A tryptophan sat on a strand of the target, a DUF3224 domain-containing protein, offering its broad ring to an 81-residue helical minibinder. The structures and binding effects described here all came from a predictive model, so they are plausible guesses rather than measurements.

Target sequence: MTTVTGTFDITRWDEDTYEEAEGGKLGRVVVGKTFHGGVEGTSTANLLTAVSPVPTSAAYVAIERVTATLGDRSGTFVLRHTAIGSAEGGEMDIAVVPDTATGQLTGLRGQLAITRHDDGSHTYSFEYSLT

Starting binder: MLKFDDRAYDIMLKRMAEYYKKYGSPKLYKEFKEDFGVDYNSPKVREKFRKNISKYILKLFFIFPDLREEFFKEVEEEAKK

Folding the sequences together gives this model.
């Protein structure tokens, strides 16, 4: 297993609320990213969101295709996100969908997490293997 | 438990601006400032924020979930004062 870190920028955020009713809103968001650091590349993610009237309480799921270089290897791969939050806290899980990687990244497995540093900055950490 | 009254939204607006300034990209913070300005003592700005808060929760706090937990804890602590 190899761990790399980096940051990302949001380059696109196209929202569409497709249902609004008592209990909140359901939506679709297209998110573009640029990755820096251990992952160098870009991605497009499609999110399905549920947002309640209570600010703490929402969820999303997403499928994200990344086109990137990891070290000296280039290709694409797919990340699957799940996330949920409430007044009690939240959870997030982001992992490579097995067997979606292409090119020099064929066989990629991995999980992505957010790491906060002492200076207040945020990075992702991407723990991965090629097998 | 945090109650989401006008005072809570005033606290959330001010602290969210600080979080976007410190942790958001320059583009994300610019978008926040375009929506809400830099003077957060206006009831009109608070009500605009109330209507649009889910966008800013999703953009920063669901992408960076440790910020989300810290943010709401800080809001709750300040609201108790």
């Amino acid at each position: 297993m190899t761990t790399v870190t980096g940051t990302f920028d949001i380059t696109r955020w196209d929202e569409d609320t497709y249902e609004e009713a008592e209990g909140g809103k359901l939506g679709r968001v297209v998110v573009g990213k640029t990755f820096h650091g251990g992952v160098e590349g870009t991605s497009t993610a499609n999110l399905l969101t549920a947002v309640s009237p209570v600010p703490t309480s929402a969820a999303y799921v997403a499928i994200e295709r990344v086109t990137a270089t990891l070290g000296d290897r280039s290709g694409t791969f797919v990340l699957r996100h799940t996330a949920i939050g409430s007044a009690e806290g939240g959870e997030m899980d982001i992992a490579v969908v097995p067997d979606t990687a292409t090119g020099q990244l064929t066989g990629l497995r991995g999980q992505l997490a957010i790491t906060r540093h002492d200076d207040g900055s945020h990075t992702y950490s991407f723990e991965y293997s090629l097998t | 438990m945090l109650k989401f009254d006008d005072r809570a939204y005033d606290i959330m607006l001010k602290r969210m601006a600080e979080y976007y300034k410190k942790y958001g990209s320059p583009k994300l913070y610019k978008e926040f400032k375009e929506d809400f300005g830099v003077d957060y003592n206006s009831p009109k700005v608070r009500e605009k924020f109330r209507k649009n808060i889910s966008k800013y929760i999703l953009k920063l706090f669901f992408i960076f979930p440790d910020l989300r937990e810290e943010f709401f804890k800080e809001v709750e602590e300040e609201a108790k004062k």

Initially, the binder's third helix lay across that tryptophan, Trp13. Its fourth helix reached the target's Met92, Ile114 and Arg116, while several hydrophobic side chains gathered around Pro55 in a target loop. A script chose the edits, applying each set to the running best.

Round 1 combined K27V, L28I, I63A and F64L. In the second helix, Lys27 grazed the target's Ile10 and Thr11, and Leu28 had no lasting contact. Farther along, Ile63 rested on target Ile10 and Phe64 on target His122. Predicted affinity rose, making this the running best. Val27 now met the target's Thr11 and Arg12, Ile28 its Ile10 and Trp13, and Ala63 its Phe8 and His122, where Leu64 also remained. Recruiting the second helix may have buried more hydrophobic surface, though no single edit could be credited.

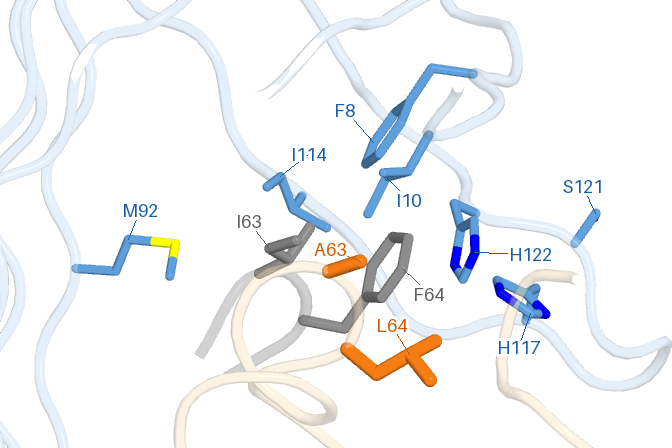
I63A and F64L near target Phe8, Ile10 and His122, with old side chains gray, new ones orange and target residues blue. Only one of the repeated predictions is pictured each time, with dashes for its possible hydrogen bonds; some don't hold up in repeat predictions, and the text doesn't count them.

Round 2 tried D35E and E69D. Asp35, in the second helix, had no steady partner, while Glu69, in the fourth, touched target Gly89 and hydrogen-bonded to the backbone of Gly90. The predicted effect was strongly negative. The binder could no longer be placed reliably, leaving no contacts to explain why such conservative swaps cost so much.

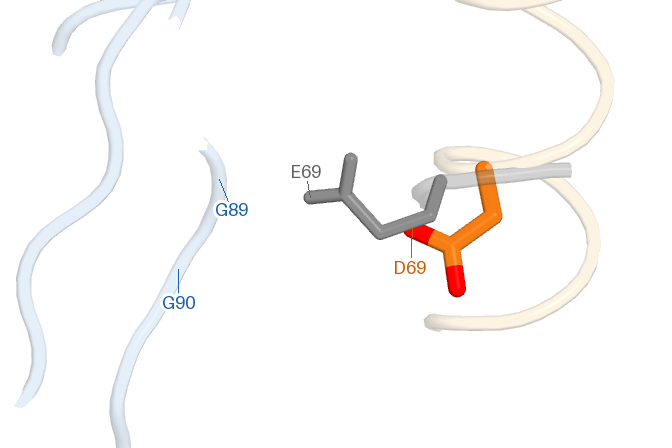
E69D overlaid on the earlier pose, beside target Gly89 and Gly90.

In round 3, L64V and P65T altered the turn into the fourth helix, where Leu64 lay against target His122 and Pro65 against target Met92 and Ile114. Predicted affinity fell. Val64 shifted to the target's Thr115 and Arg116, Thr65 moved to its Gly90, and binder Ala63 lost its contacts. Proline's rigid ring may have helped hold this turn in register.

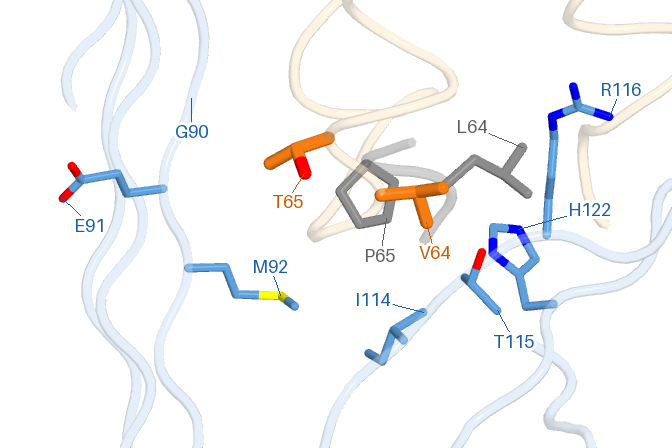
L64V and P65T with target Gly90, Met92, Ile114, Arg116 and His122.

Round 4 brought F61Y, F62Y, A63R and P65T. Phe61 only brushed target Met92, whereas Phe62 nestled among target residues including Trp13, Leu47 and Tyr60. Ala63 touched the target's Phe8 and His122, and Pro65 its Met92 and Ile114. Predicted affinity dropped steeply, and no dependable arrangement emerged. Adding hydroxyls and a charge probably made this largely hydrophobic patch harder to bury.

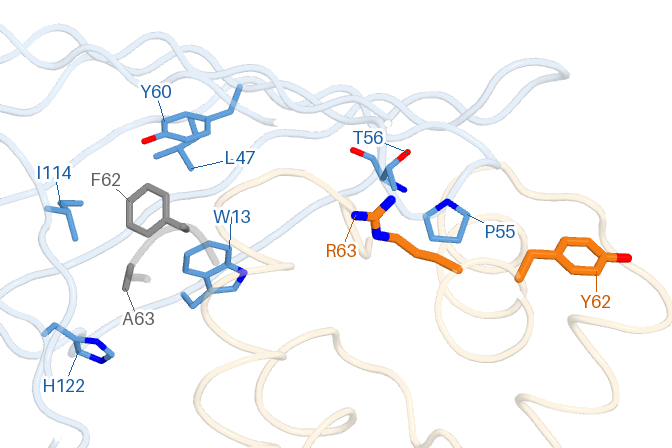
F62Y and A63R overlaid on the earlier pose, with target Trp13, Leu47, Tyr60 and His122.

I57P, F62V and R68Y made up round 5. Ile57 leaned on target Pro55, Phe62 occupied the patch by target Trp13 and Tyr60, and Arg68 hydrogen-bonded to the target backbone at Thr56 and Ser86. The result was a large fall in predicted affinity, with the binder's position uncertain. Proline could have disrupted the third helix, and tyrosine could not readily have reproduced arginine's bonds.

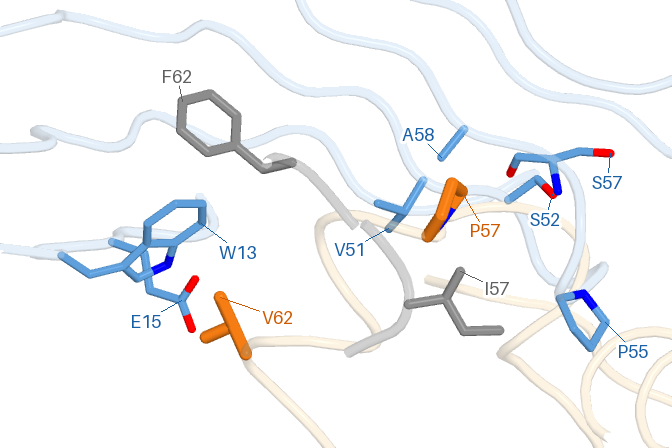
F62V and I57P overlaid on the earlier pose, near target Trp13, Val51 and Pro55.

Round 6 joined F62V, in that same patch, to M1G and Y20F. Neither the binder's terminal Met1 nor its first-helix Tyr20 consistently touched the target. The predicted effect was positive, and all three edits were kept. Val62 covered less ground but still reached target Trp13 and Tyr60, while binder Phe61 settled onto target Ala58 and Tyr60. The smaller residue may have made room for its neighbor. Valine alone therefore seemed unlikely to explain round 5.

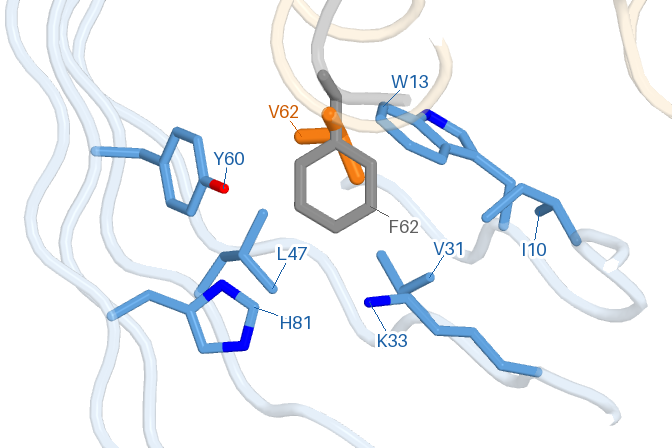
F62V among target Ile10, Trp13, Val31, Leu47 and Tyr60.

Round 7 paired A63E with E69D. At this stage Ala63 only skimmed the target's Phe8 and Ile10, and Glu69 its Gly89. Predicted affinity went up, and the pair entered the running best. Glu63 lay against target Ile10 and used its own backbone to hydrogen-bond to target His122. Asp69 met target Gly89 and bonded to the backbone of Gly90. Glutamate's contribution may have been reach rather than charge, since no salt bridge appeared.

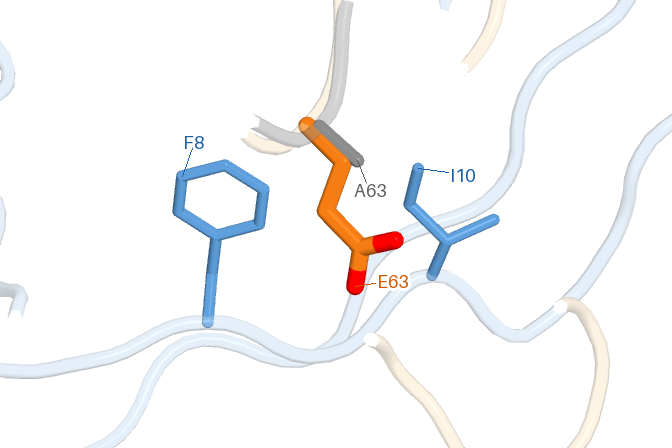
A63E beside target Phe8 and Ile10.

For round 8, I53A and E63A shortened two third-helix residues: Ile53, which touched target Pro55, and Glu63, which engaged target Ile10 and His122. Predicted affinity declined. Ala53 had no stable contact and Ala63 only faint ones, while binder Phe61 slipped off target Gly85 and Met92. Lost packing at either edited site could have been responsible.

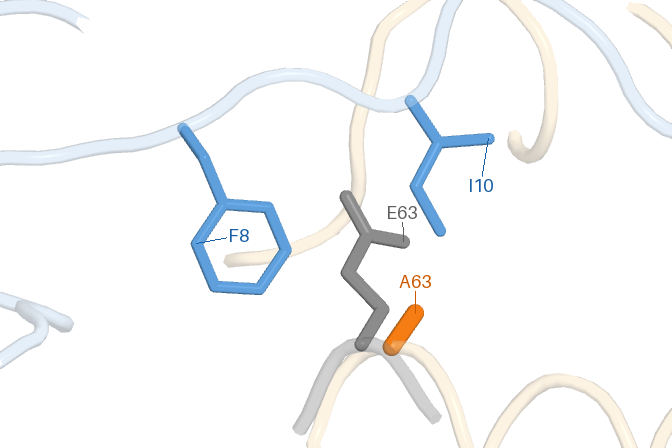
E63A with target Phe8 and Ile10.

Round 9 introduced L58H, E63M and R68H. Leu58 sat against the target's Trp13, Thr49 and Val51, Glu63 met its Ile10 and His122, and Arg68 bonded to its Thr56 backbone. Predicted affinity fell sharply. Yet His58 added hydrogen bonds to the target backbone at Ala50 and Ala59, and His68 kept the Thr56 bond, although Met63 made only glancing contact. The contacts did not readily explain so large a loss. Perhaps burying a polar histidine in leucine's place cost more than its bonds repaid.

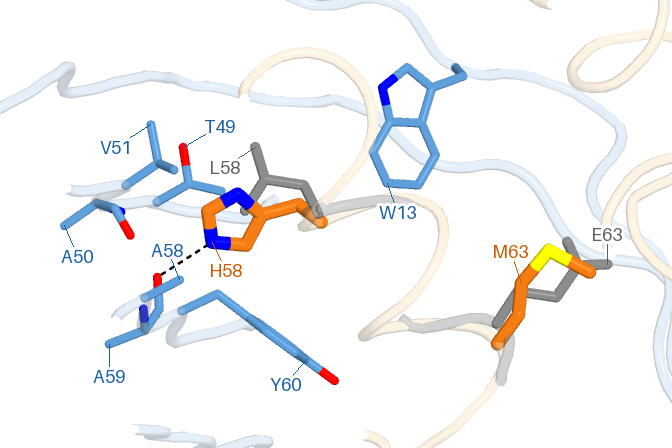
L58H and E63M, with target Trp13, Thr49, Ala50, Val51 and Ala59.

Round 10 tested R15K, I57S and E63A. Arg15, in the first helix, had no regular partner; Ile57 covered target Pro55, and Glu63 met target Ile10 and His122. The predicted effect was negative. Ser57 stayed on Pro55 and bonded to its backbone, but Ala63 scarcely reached the target and binder Phe61 left target Tyr60. The new bond apparently did not offset those losses.

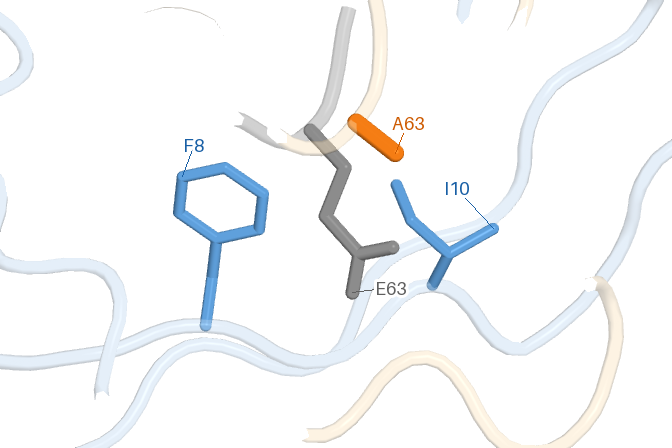
E63A next to target Phe8 and Ile10.

Round 11 applied just I57S and E63A, again changing the residues on target Pro55 and Ile10. Predicted affinity decreased. The contacts shifted as in round 10, suggesting that the earlier loss had not depended on R15K.

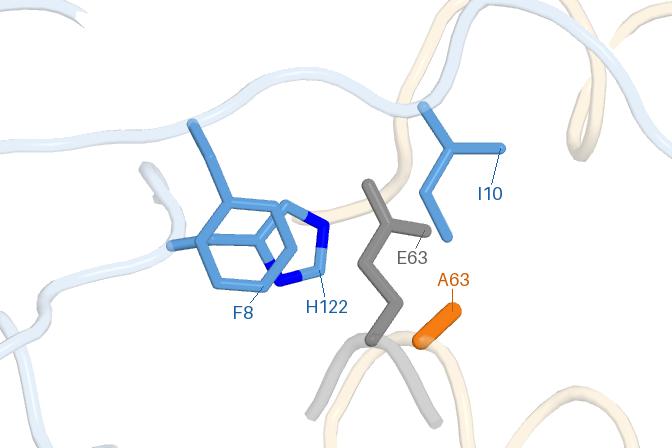
E63A alongside target Phe8, Ile10 and His122.

In round 12 came V62I and R68A, replacing the valine against target Trp13 and Tyr60 and the arginine bonded to target Thr56. Predicted affinity plunged, with no trustworthy placement of the binder. Every replacement of Arg68 had now accompanied a large loss, which pointed toward the arginine, though crowding by Ile62 remained possible.

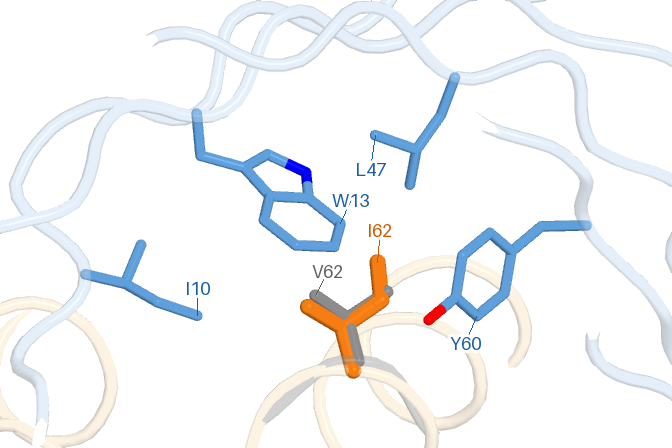
V62I amid target Ile10, Trp13, Leu47 and Tyr60.

Round 13 coupled Y40F, at a loop position without steady target contact, with E63A, at the glutamate touching target Ile10 and His122. The effect on predicted affinity was negative. Phe40 stayed out of the interface and Ala63 merely brushed target Phe8 and Ile10, making the missing glutamate the likelier cause.

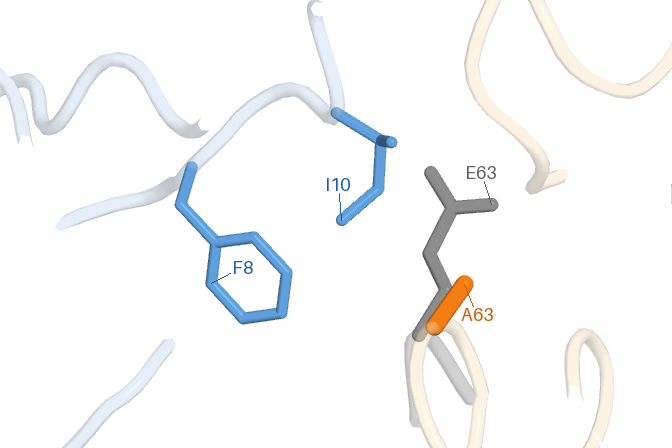
E63A near target Phe8 and Ile10.

Round 14 used D35E and E63A, lengthening an aspartate with no persistent partner and trimming the same glutamate on target Ile10. Predicted affinity went down. Glu35 found no partner either, and Ala63 again made only marginal contact. Together with round 13, this suggested that alanine was too short to engage the target fully here.

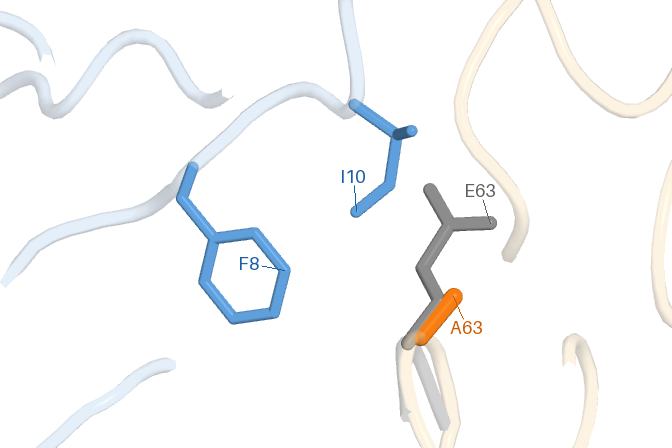
E63A and the target's Phe8 and Ile10.

Round 15 combined S42D with I57S. Ser42 lay in a loop outside the interface, and Ile57 rested on target Pro55. The predicted effect was negative. Asp42 remained unengaged, Ser57 touched Pro55 without the earlier hydrogen bond, and binder Phe61 again lost target Tyr60. Since Glu63 was intact, this hinted that isoleucine's hydrophobic bulk mattered in itself.

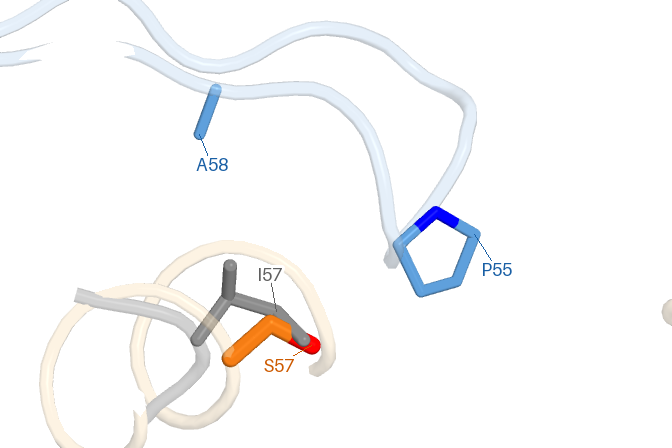
I57S beside target Pro55 and Ala58.

Round 16 made K59I and E70D. Lys59 lay along target Trp13, and Glu70 formed a salt bridge with target Arg116. Predicted affinity fell. Both new residues preserved those interactions, but elsewhere the binder's Met12 left target Pro55, its Phe61 left target Met92, and its Glu63 lost the bond to target His122. A branched side chain or a shorter acid may have nudged the whole binder out of position.

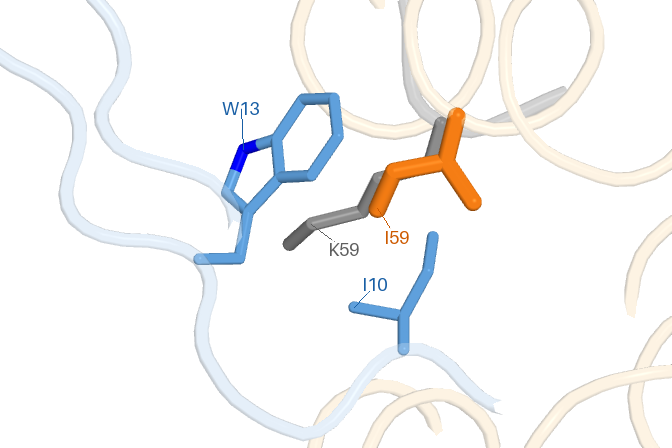
K59I with target Ile10 and Trp13.

The overall best was the design from round 7, carrying M1G, Y20F, K27V, L28I, F62V, I63E, F64L and E69D relative to the start. Its predicted affinity was far higher than the starting binder's, and its interface was modelled with confidence.

Final binder: GLKFDDRAYDIMLKRMAEYFKKYGSPVIYKEFKEDFGVDYNSPKVREKFRKNISKYILKLFVELPDLRDEFFKEVEEEAKK

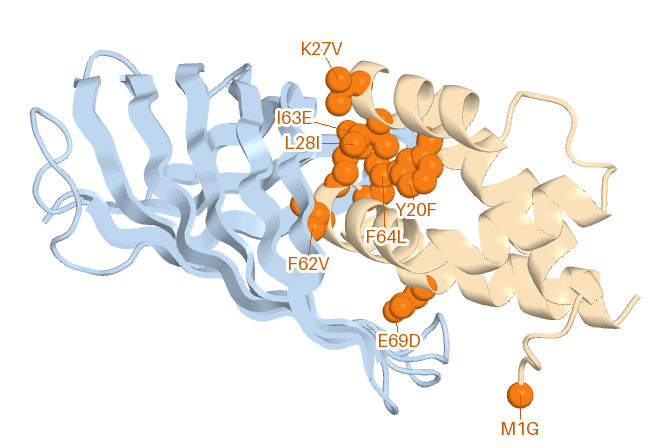
The whole final complex, with the target pale blue, the binder pale orange and side chains that differ from the start as orange spheres.

Against this target, the predictions favored a hydrophobic face on the binder's third helix: Leu58 and a compact Val62 against target Trp13, an aromatic Phe61 spanning target Tyr60 and Met92, and Ile53 and Ile57 over target Pro55. Aliphatic residues at binder positions 27 and 28 extended the interface over target Ile10, where glutamate at binder position 63 appeared preferable to alanine. Beyond that helix, the favored design kept Leu64 on target His122 and Pro65 on target Met92 and Ile114. Its polar anchors included Arg68 and Asp69, bonded to the target backbone, and Glu70, paired with target Arg116.

The predictions disfavored designs that shortened Ile53, put serine or proline at 57, added polar groups at 58, 61 or 62, replaced Pro65 or Arg68, or changed Lys59 and Glu70 together. Because the edits came in groups, each preference remained an inference. The broader pattern was that extra hydrogen bonds did not raise predicted affinity in the designs that gave up a hydrophobic side chain to gain them.